Q: The target is catechol 2,3-dioxygenase from Chloroflexota, with this sequence: MKTQRLNHLQIAVTDLDRSLAFYEGLFGMQELFRAGPDMVFLKSPNADDLFTLRRVDEPLDTTAGGLQHFGFTVSKEAHVAAVEEVRAFGAEIIEVGQHGDGAAYVYLKDPDGYVIEIGT

The starting minibinder is: VKLEFPSNLDVDGISESTLYRAFQLLLAQMEEDGDDDWDEAVSQFYEYLREFRRRKRERRRRRRRRR

Predicted complex (target, then binder):
């Protein structure tokens, strides 16, 4: 079989409301619904991706599982402004740079330490 | 499980197929967790769809009136 695209991503989080506020506030993701105290289902605006937050009670080590980062596509305009938007939001920037074609990239941390790349 | 819906849901950017996909992911997670409240989850999801469809119809009527 051949895949078409990434269908969904689910991540474990330690504080559901904190993580929801992060993805809604910084990335404009839309809450579809909550399911009990432990799950929220999100999507990007004007897209059919799915992004799920699942609360866990255990301490979470986001560096131990082999997931190095995941990324979101944004508009060129948002990408240009990304460093200032991330800083104004108060999120931790890991790295800012440029690809060989001159396009900037930004790596940042979510509230649990997952590494996110902002790209085009 | 109790489903809670945002009061400010933007129905124009959301398809029903996306909602069904999200609900199927929930059902799969409930099965993996051993949560057997299937009938309640299905009932609440259908209440969600009914309200979603109502808001979509309302948005279409407002667009027609503003022509």
């Amino acid at each position: 079989m051949k895949t078409q695209r990434l269908n969904h991503l689910q991540i474990a989080v330690t504080d559901l409301d904190r993580s929801l506020a992060f993805y809604e506030g910084l990335f404009g993701m839309q809450e579809l619904f909550r399911a009990g105290p432990d799950m929220v289902f999100l999507k990007s605006p004007n897209a059919d991706d799915l992004f799920t937050l699942r609360r866990v009670d255990e301490p979470l080590d986001t560096t131990a599982g082999g997931l190095q980062h995941f990324g979101f596509t944004v508009s060129k305009e948002a990408h240009v402004a990304a460093v200032e938007e991330v800083r104004a939001f108060g999120a931790e920037i890991i790295e800012v740079g440029q690809h060989g074609d001159g396009a900037a990239y930004v790596y940042l941390k979510d509230p649990d330490g997952y590494v996110i790349e902002i790209g085009t | 499980v109790k489903l809670e819906f945002p009061s400010n849901l933007d129905v124009d950017g959301i398809s029903e197929s996306t909602l069904y996909r999200a609900f199927q992911l929930l059902l799969a997670q409930m099965e993996e967790d051993g949560d057997d409240d299937w009938d309640e989850a299905v009932s609440q999801f259908y209440e969600y769809l009914r309200e979603f469809r109502r808001r979509k119809r309302e948005r279409r009527r407002r667009r027609r009136r503003r022509r």

A: All structures and effects on binding here are a model's predictions, with no assay behind them.

Q: Would the binder mutations K2->E, G13->N and T18->L hurt how it sticks to the target?

A: No, likely no real effect is the prediction. Binder positions 2 and 13 keep their backbone hydrogen bonds to target G36 and K43. L18 reaches beyond target L50 to L32, K43 and D48, but binder R21 loses its packing on target L50 and a hydrogen bond to N7. The changes may cancel out. The starting design remains the running best.

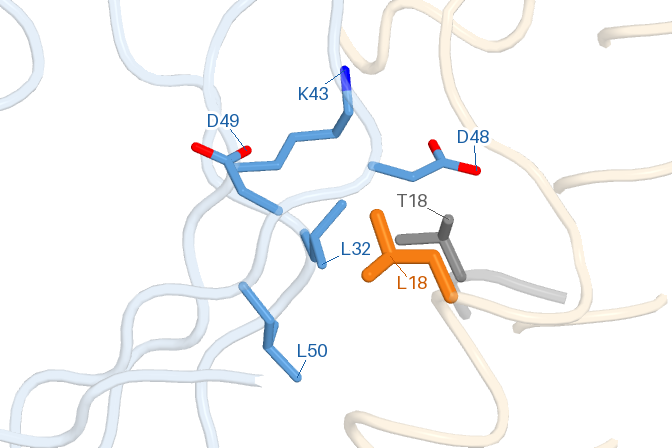
T18->L is shown with the old side chain in gray, the new one in orange, and target L32, K43, D48 and L50 in blue. Only one of the repeated predictions is pictured each time, with dashes for its possible hydrogen bonds; the text goes by what most predictions agree on, which may be fewer bonds.

Q: Does the variant with F5->Y, L9->R and G13->N hold on more tightly?

A: Seemingly not; its predicted grip stays similar, and it is not kept. N13 adds packing and a hydrogen bond to the backbone of target P45, while Y5 gives up the contact with target F33. Position 9 only grazes the target either way.

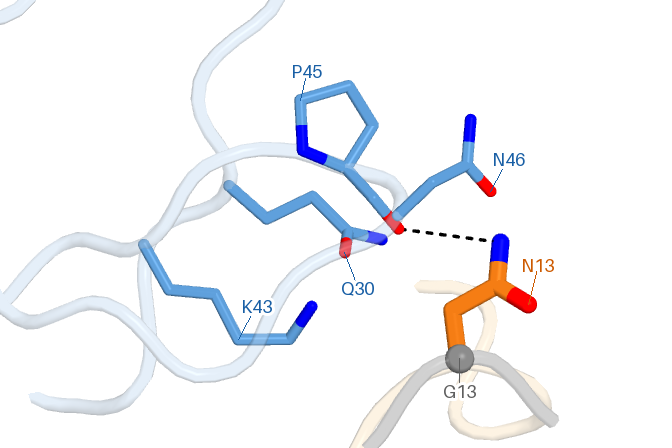
G13->N is shown with target Q30, K43, P45 and N46.

Q: What consequence do F5->L, L9->M and L26->I have for binding?

A: Predicted binding becomes much weaker. M9 gains contact with target L32 and I26 with target F33, but L5 leaves F33, and binder R21 loses a hydrogen bond to target N7. Earlier variants tolerate each loss, so the contacts don't readily explain the drop.

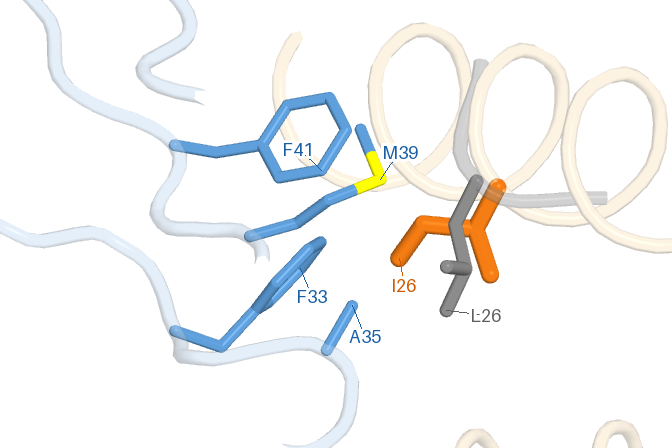
L26->I is shown with target F33, A35, M39 and F41.

Q: Would L9->Q, I14->V and R21->K hurt binding?

A: No, little effect is expected, and the running best stands. Q9 gains a hydrogen bond to the backbone of target L32 as binder Y48 loses one. The smaller V14 lets go of target K43. K21 still bonds to the backbone of target D48 but no longer to N7, suggesting that the N7 bonds are dispensable.

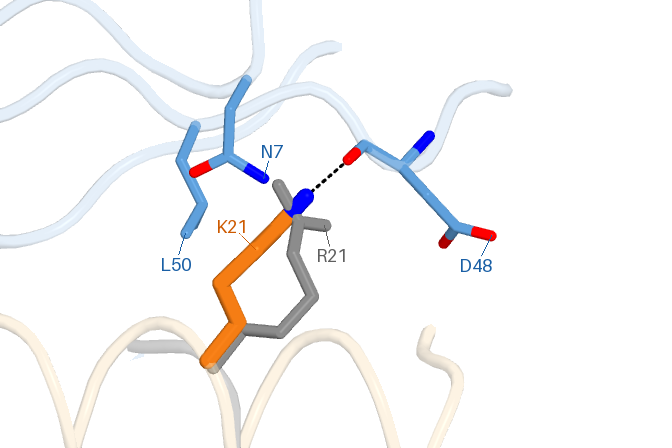
R21->K is shown with target N7, D48 and L50.

Q: Does the variant with V1->A, P6->F and D33->K grip more tightly?

A: Seemingly not; its modelled grip loosens greatly. Binder D33 forms a salt bridge with target R54, and lysine replaces that attraction with two neighboring positive charges. Positions 1 and 6 also lose their contacts with target A35 and E31, so repulsion may be only part of the cause.

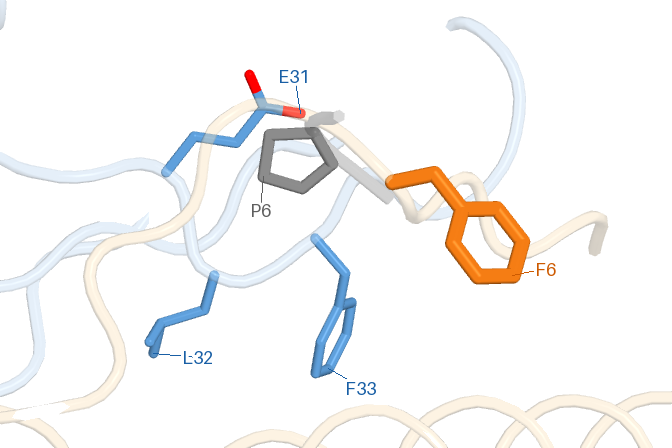
P6->F is shown with target E31, L32 and F33.

Q: What do R21->K, L25->Y and D33->L do to binding?

A: Binding is predicted to weaken. The large Y25 extends from target H8 to Q10, F41 and T52, and hydrogen-bonds to Q10. However, L33 rests against target R54 without pairing with its charge, and K21 drops the bonds to target N7. Losing the salt bridge plausibly outweighs the added packing.

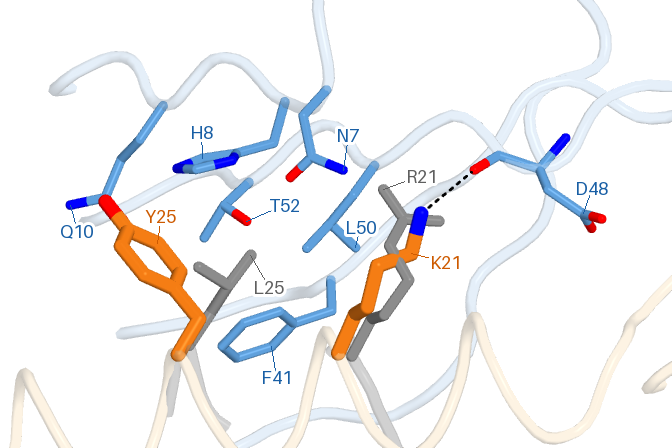
L25->Y and R21->K are shown with target N7, H8, Q10, F41 and D48.

Q: Would I14->T, L25->V and S43->R hurt how the binder sticks?

A: No, they are predicted to help, actually, and this variant becomes the running best. V25 keeps target H8 and adds F41, so a compact, branched side chain may fit well between those rings. T14 retains target K43 but loses L32, and binder R43 makes no lasting contact. No single mutation can be given the credit.

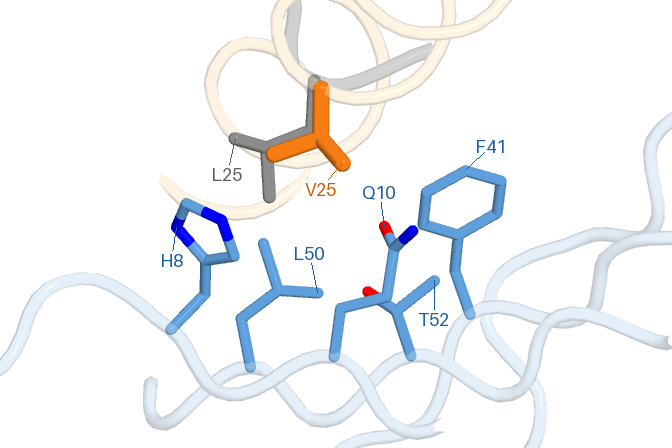
L25->V is shown with target H8, Q10, F41, L50 and T52.

Q: Does the variant with E4->V, P6->Q and L26->E hold on more tightly?

A: Seemingly not; its computed grip loosens. V4 preserves the backbone pairing with target R34, and Q6 adds a hydrogen bond to target E31. But E26 puts a carboxylate against nonpolar target A35 and F41, where shedding water is probably costly. Binder F5 also slips off target F33.

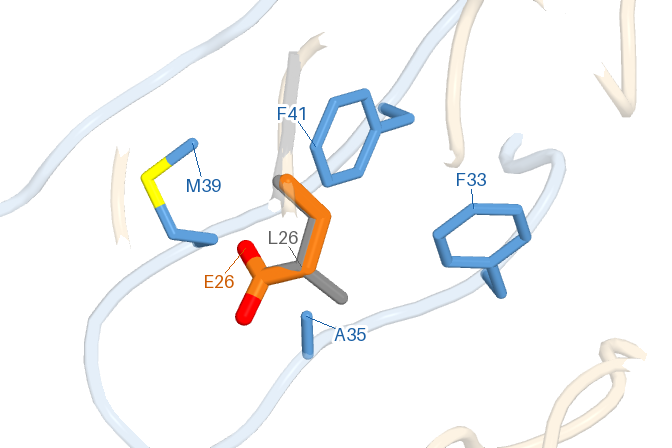
L26->E is shown with target F33, A35, M39 and F41.

Q: What consequence do E4->V, A22->P and Q29->K have?

A: Predicted binding becomes far weaker. V4 keeps its backbone bond. P22 touches target F33, F41 and L50 just as alanine does, but proline lacks an amide hydrogen and may strain the binder's first helix. On that same helix, K29 loses the hydrogen bond to target Q10 and brings positive charge near target R54.

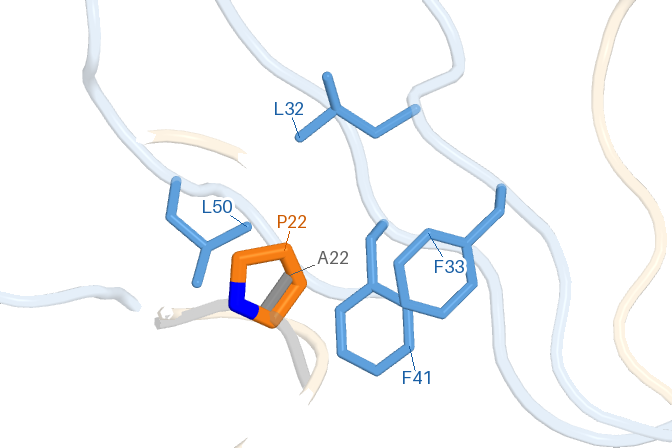
A22->P is shown with target L32, F33, F41 and L50.

Q: Would G13->N, T18->L and E40->D hurt binding?

A: No, binding is expected to improve, and all three join the running best. N13 adds a hydrogen bond to target N46. L18 trades a hydrogen bond to target D48 for broader packing across L32, K43, D48 and L50, while binder L9 settles onto target L32. D40 has no stable contact. The first two mutations give no gain alongside K2->E in the starting design, so their value appears to depend on the rest of the sequence.

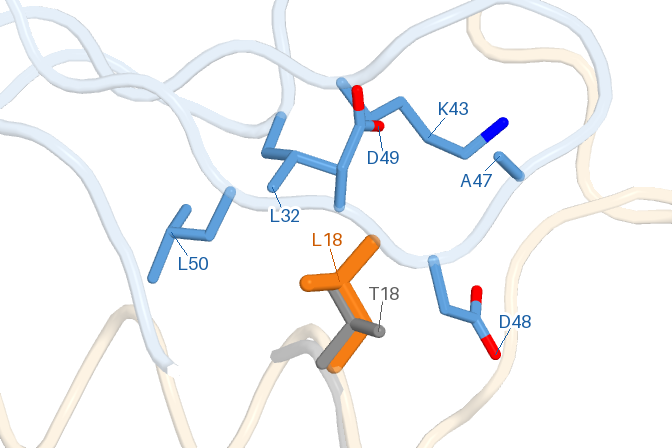
T18->L is shown with target L32, K43, A47, D48 and L50.

Q: Does the variant with F5->L, T14->S and Q29->M bind more tightly?

A: Seemingly not; its predicted hold is much looser. S14 still meets target K43, but L5 loses target F33 and binder L19 loses target L32. M29 lies against target M39 and R54 as glutamine does, yet lacks the amide that bonds to Q10. Any of these losses could contribute.

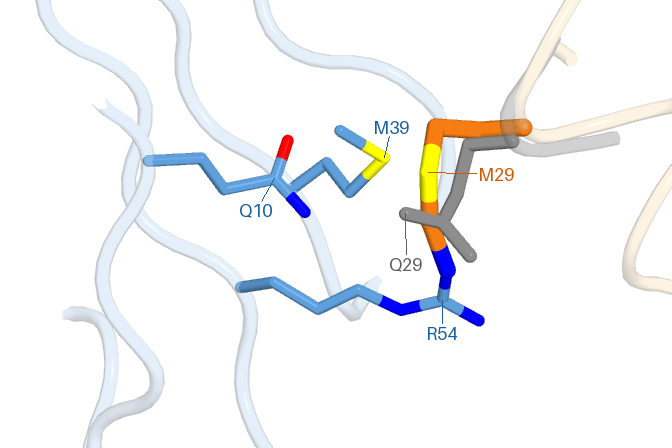
Q29->M is shown with target Q10, M39 and R54.

Q: How do K2->F, L9->V and L18->R affect binding?

A: Modelled binding becomes far weaker. F2 keeps the backbone bond to target G36. R18 gains a salt bridge with target D48 and bonds to the backbone of D48 and D49, but abandons L50. V9 loses target L32, and binder S15 and R21 each lose a hydrogen bond. The new polar contacts apparently cannot repay those costs.

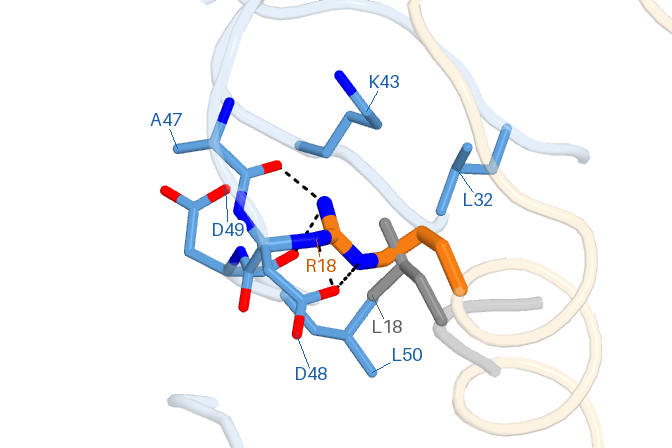
L18->R is shown with target L32, K43, D48, D49 and L50.

Q: Would L3->D, F23->R and D33->Y hurt how the binder sticks?

A: Yes, they are predicted to hurt. D3 loses leucine's contact with target A35, and the binder's short strand loses its backbone bonds to target R34 and G36. Y33 offers target R54 only packing in place of a salt bridge. Position 23 just brushes target F33 before and after, making the other two mutations likelier causes.

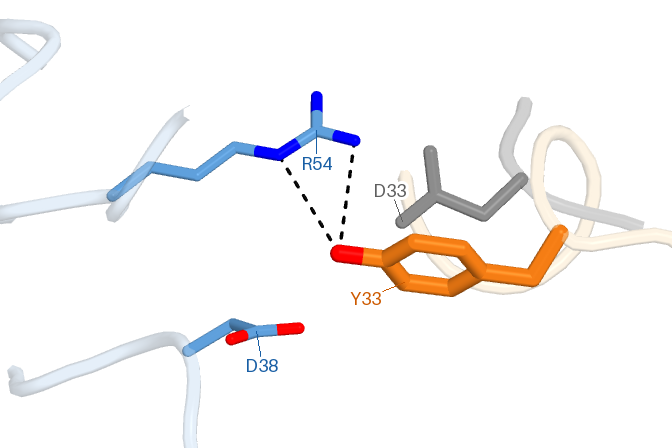
D33->Y is shown with target D38 and R54.

Q: Does the variant with F5->I, L18->F and F23->M hold on more tightly?

A: Seemingly not; its predicted grip loosens sharply. F18 keeps leucine's partners and adds target D49, but I5 comes off target F33 and M23 has no steady contact. The binder's strand again unpairs from target R34 and G36, perhaps because the ring at position 5 helps hold it in place.

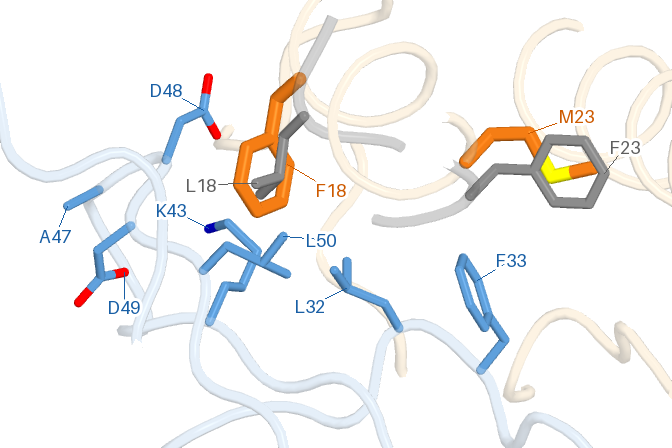
L18->F and F23->M are shown with target L32, F33, K43, D48, D49 and L50.

Q: What consequence do L3->K, F5->L and Y48->R have?

A: Computed binding becomes much weaker. K3 and L5 lose target A35 and F33, and the strand's backbone pairing disappears. On the second helix, R48 still lies against target F33 but lacks tyrosine's hydrogen bond to the L32 backbone. A new bond from binder T14 to target K43 seems poor compensation.

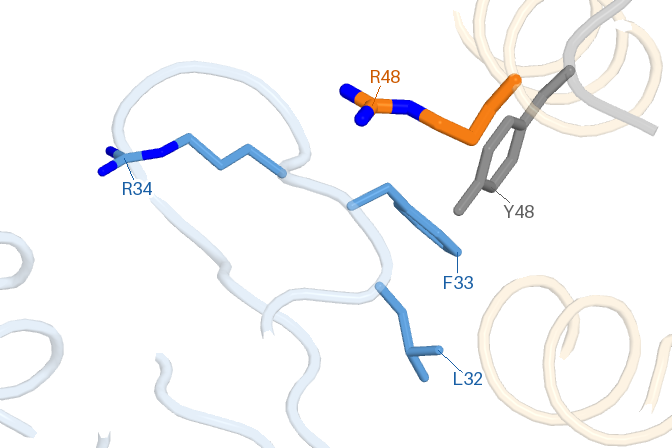
Y48->R is shown with target L32, F33 and R34.

Q: Would E4->D, S15->V and L26->V hurt binding?

A: Yes, they are predicted to hurt a lot. Binder S15 hydrogen-bonds to target D48 through both backbone and hydroxyl, and V15 makes neither bond. D4 keeps the strand pairing, and V26 keeps target A35 and F41 while adding F33. That points toward position 15, although binder T14, R21 and Y48 also lose contacts.

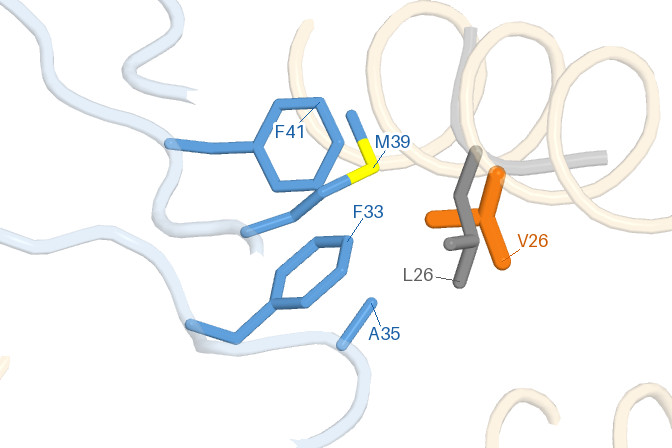
L26->V is shown with target F33, A35, M39 and F41.

Q: Does the variant with E4->Q, T14->Q and L18->M grip more tightly?

A: Seemingly not; a far looser grip is expected. Q4 preserves the backbone bond, but Q14 shifts from target K43 to L32, and M18 loses L32. Binder S15 again loses its bonds to target D48, and binder L9 leaves target L32. The mutations may unsettle the loop leading into the first helix.

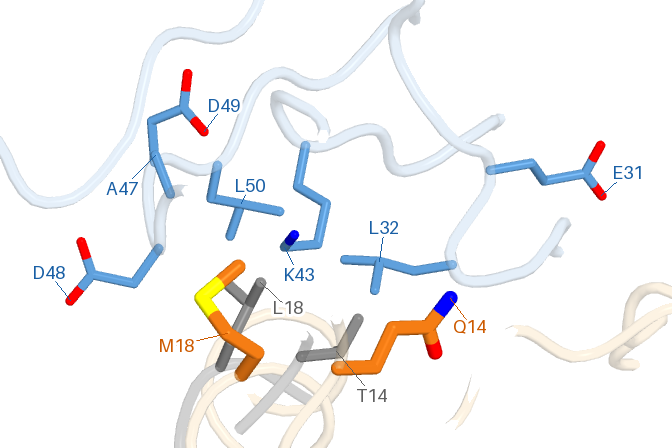
L18->M and T14->Q are shown with target L32, K43, D48 and L50.

Q: What do E4->R, V25->A and Q29->K do to binding?

A: Predicted binding becomes weaker. R4 adds packing against target R34, but the small A25 loses target H8 and hardly reaches F41. K29 again exchanges the bond to target Q10 for a probably repulsive position beside R54.

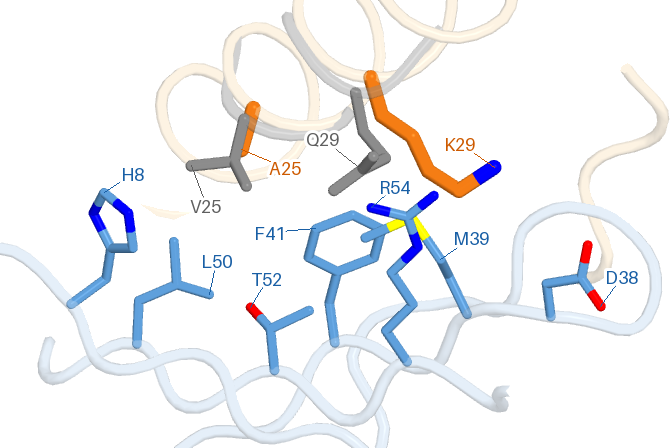
Q29->K and V25->A are shown with target H8, M39, F41 and R54.

Q: Which design is best overall?

A: The one carrying G13->N, I14->T, T18->L, L25->V, E40->D and S43->R. It is predicted to bind far better than the start, and its interface is modelled with confidence.

Its sequence is: VKLEFPSNLDVDNTSESLLYRAFQVLLAQMEEDGDDDWDDAVRQFYEYLREFRRRKRERRRRRRRRR

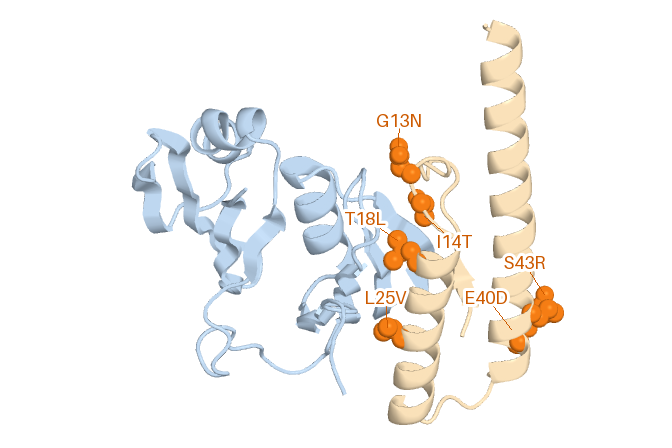
The whole final complex is shown with the target in pale blue, the binder in pale orange, and side chains that differ from the start as orange spheres.

Q: What does this target want from a binder?

A: Since the mutations come in groups, each preference is an inference. The predictions favor a short strand paired with target R34 and G36, with leucine at binder position 3 against target A35 and an aromatic residue at 5. In the following loop, they favor N13, T14 and S15, modest polar side chains facing target N46, K43 and D48.

Along the first helix, they favor nonpolar residues over target L32, F33, A35, F41 and L50: leucine at 18 and 26, alanine at 22 and valine at 25. Polar partners complete the interface, with binder Q29 bonding to target Q10, binder D33 pairing with target R54, and binder Y48 reaching the backbone of target L32.

They disfavor positive charge near target R54, charged residues at binder positions 3, 18 and 26, an aliphatic residue at 5, proline at 22, and changes that cost binder S15 its bonds to target D48.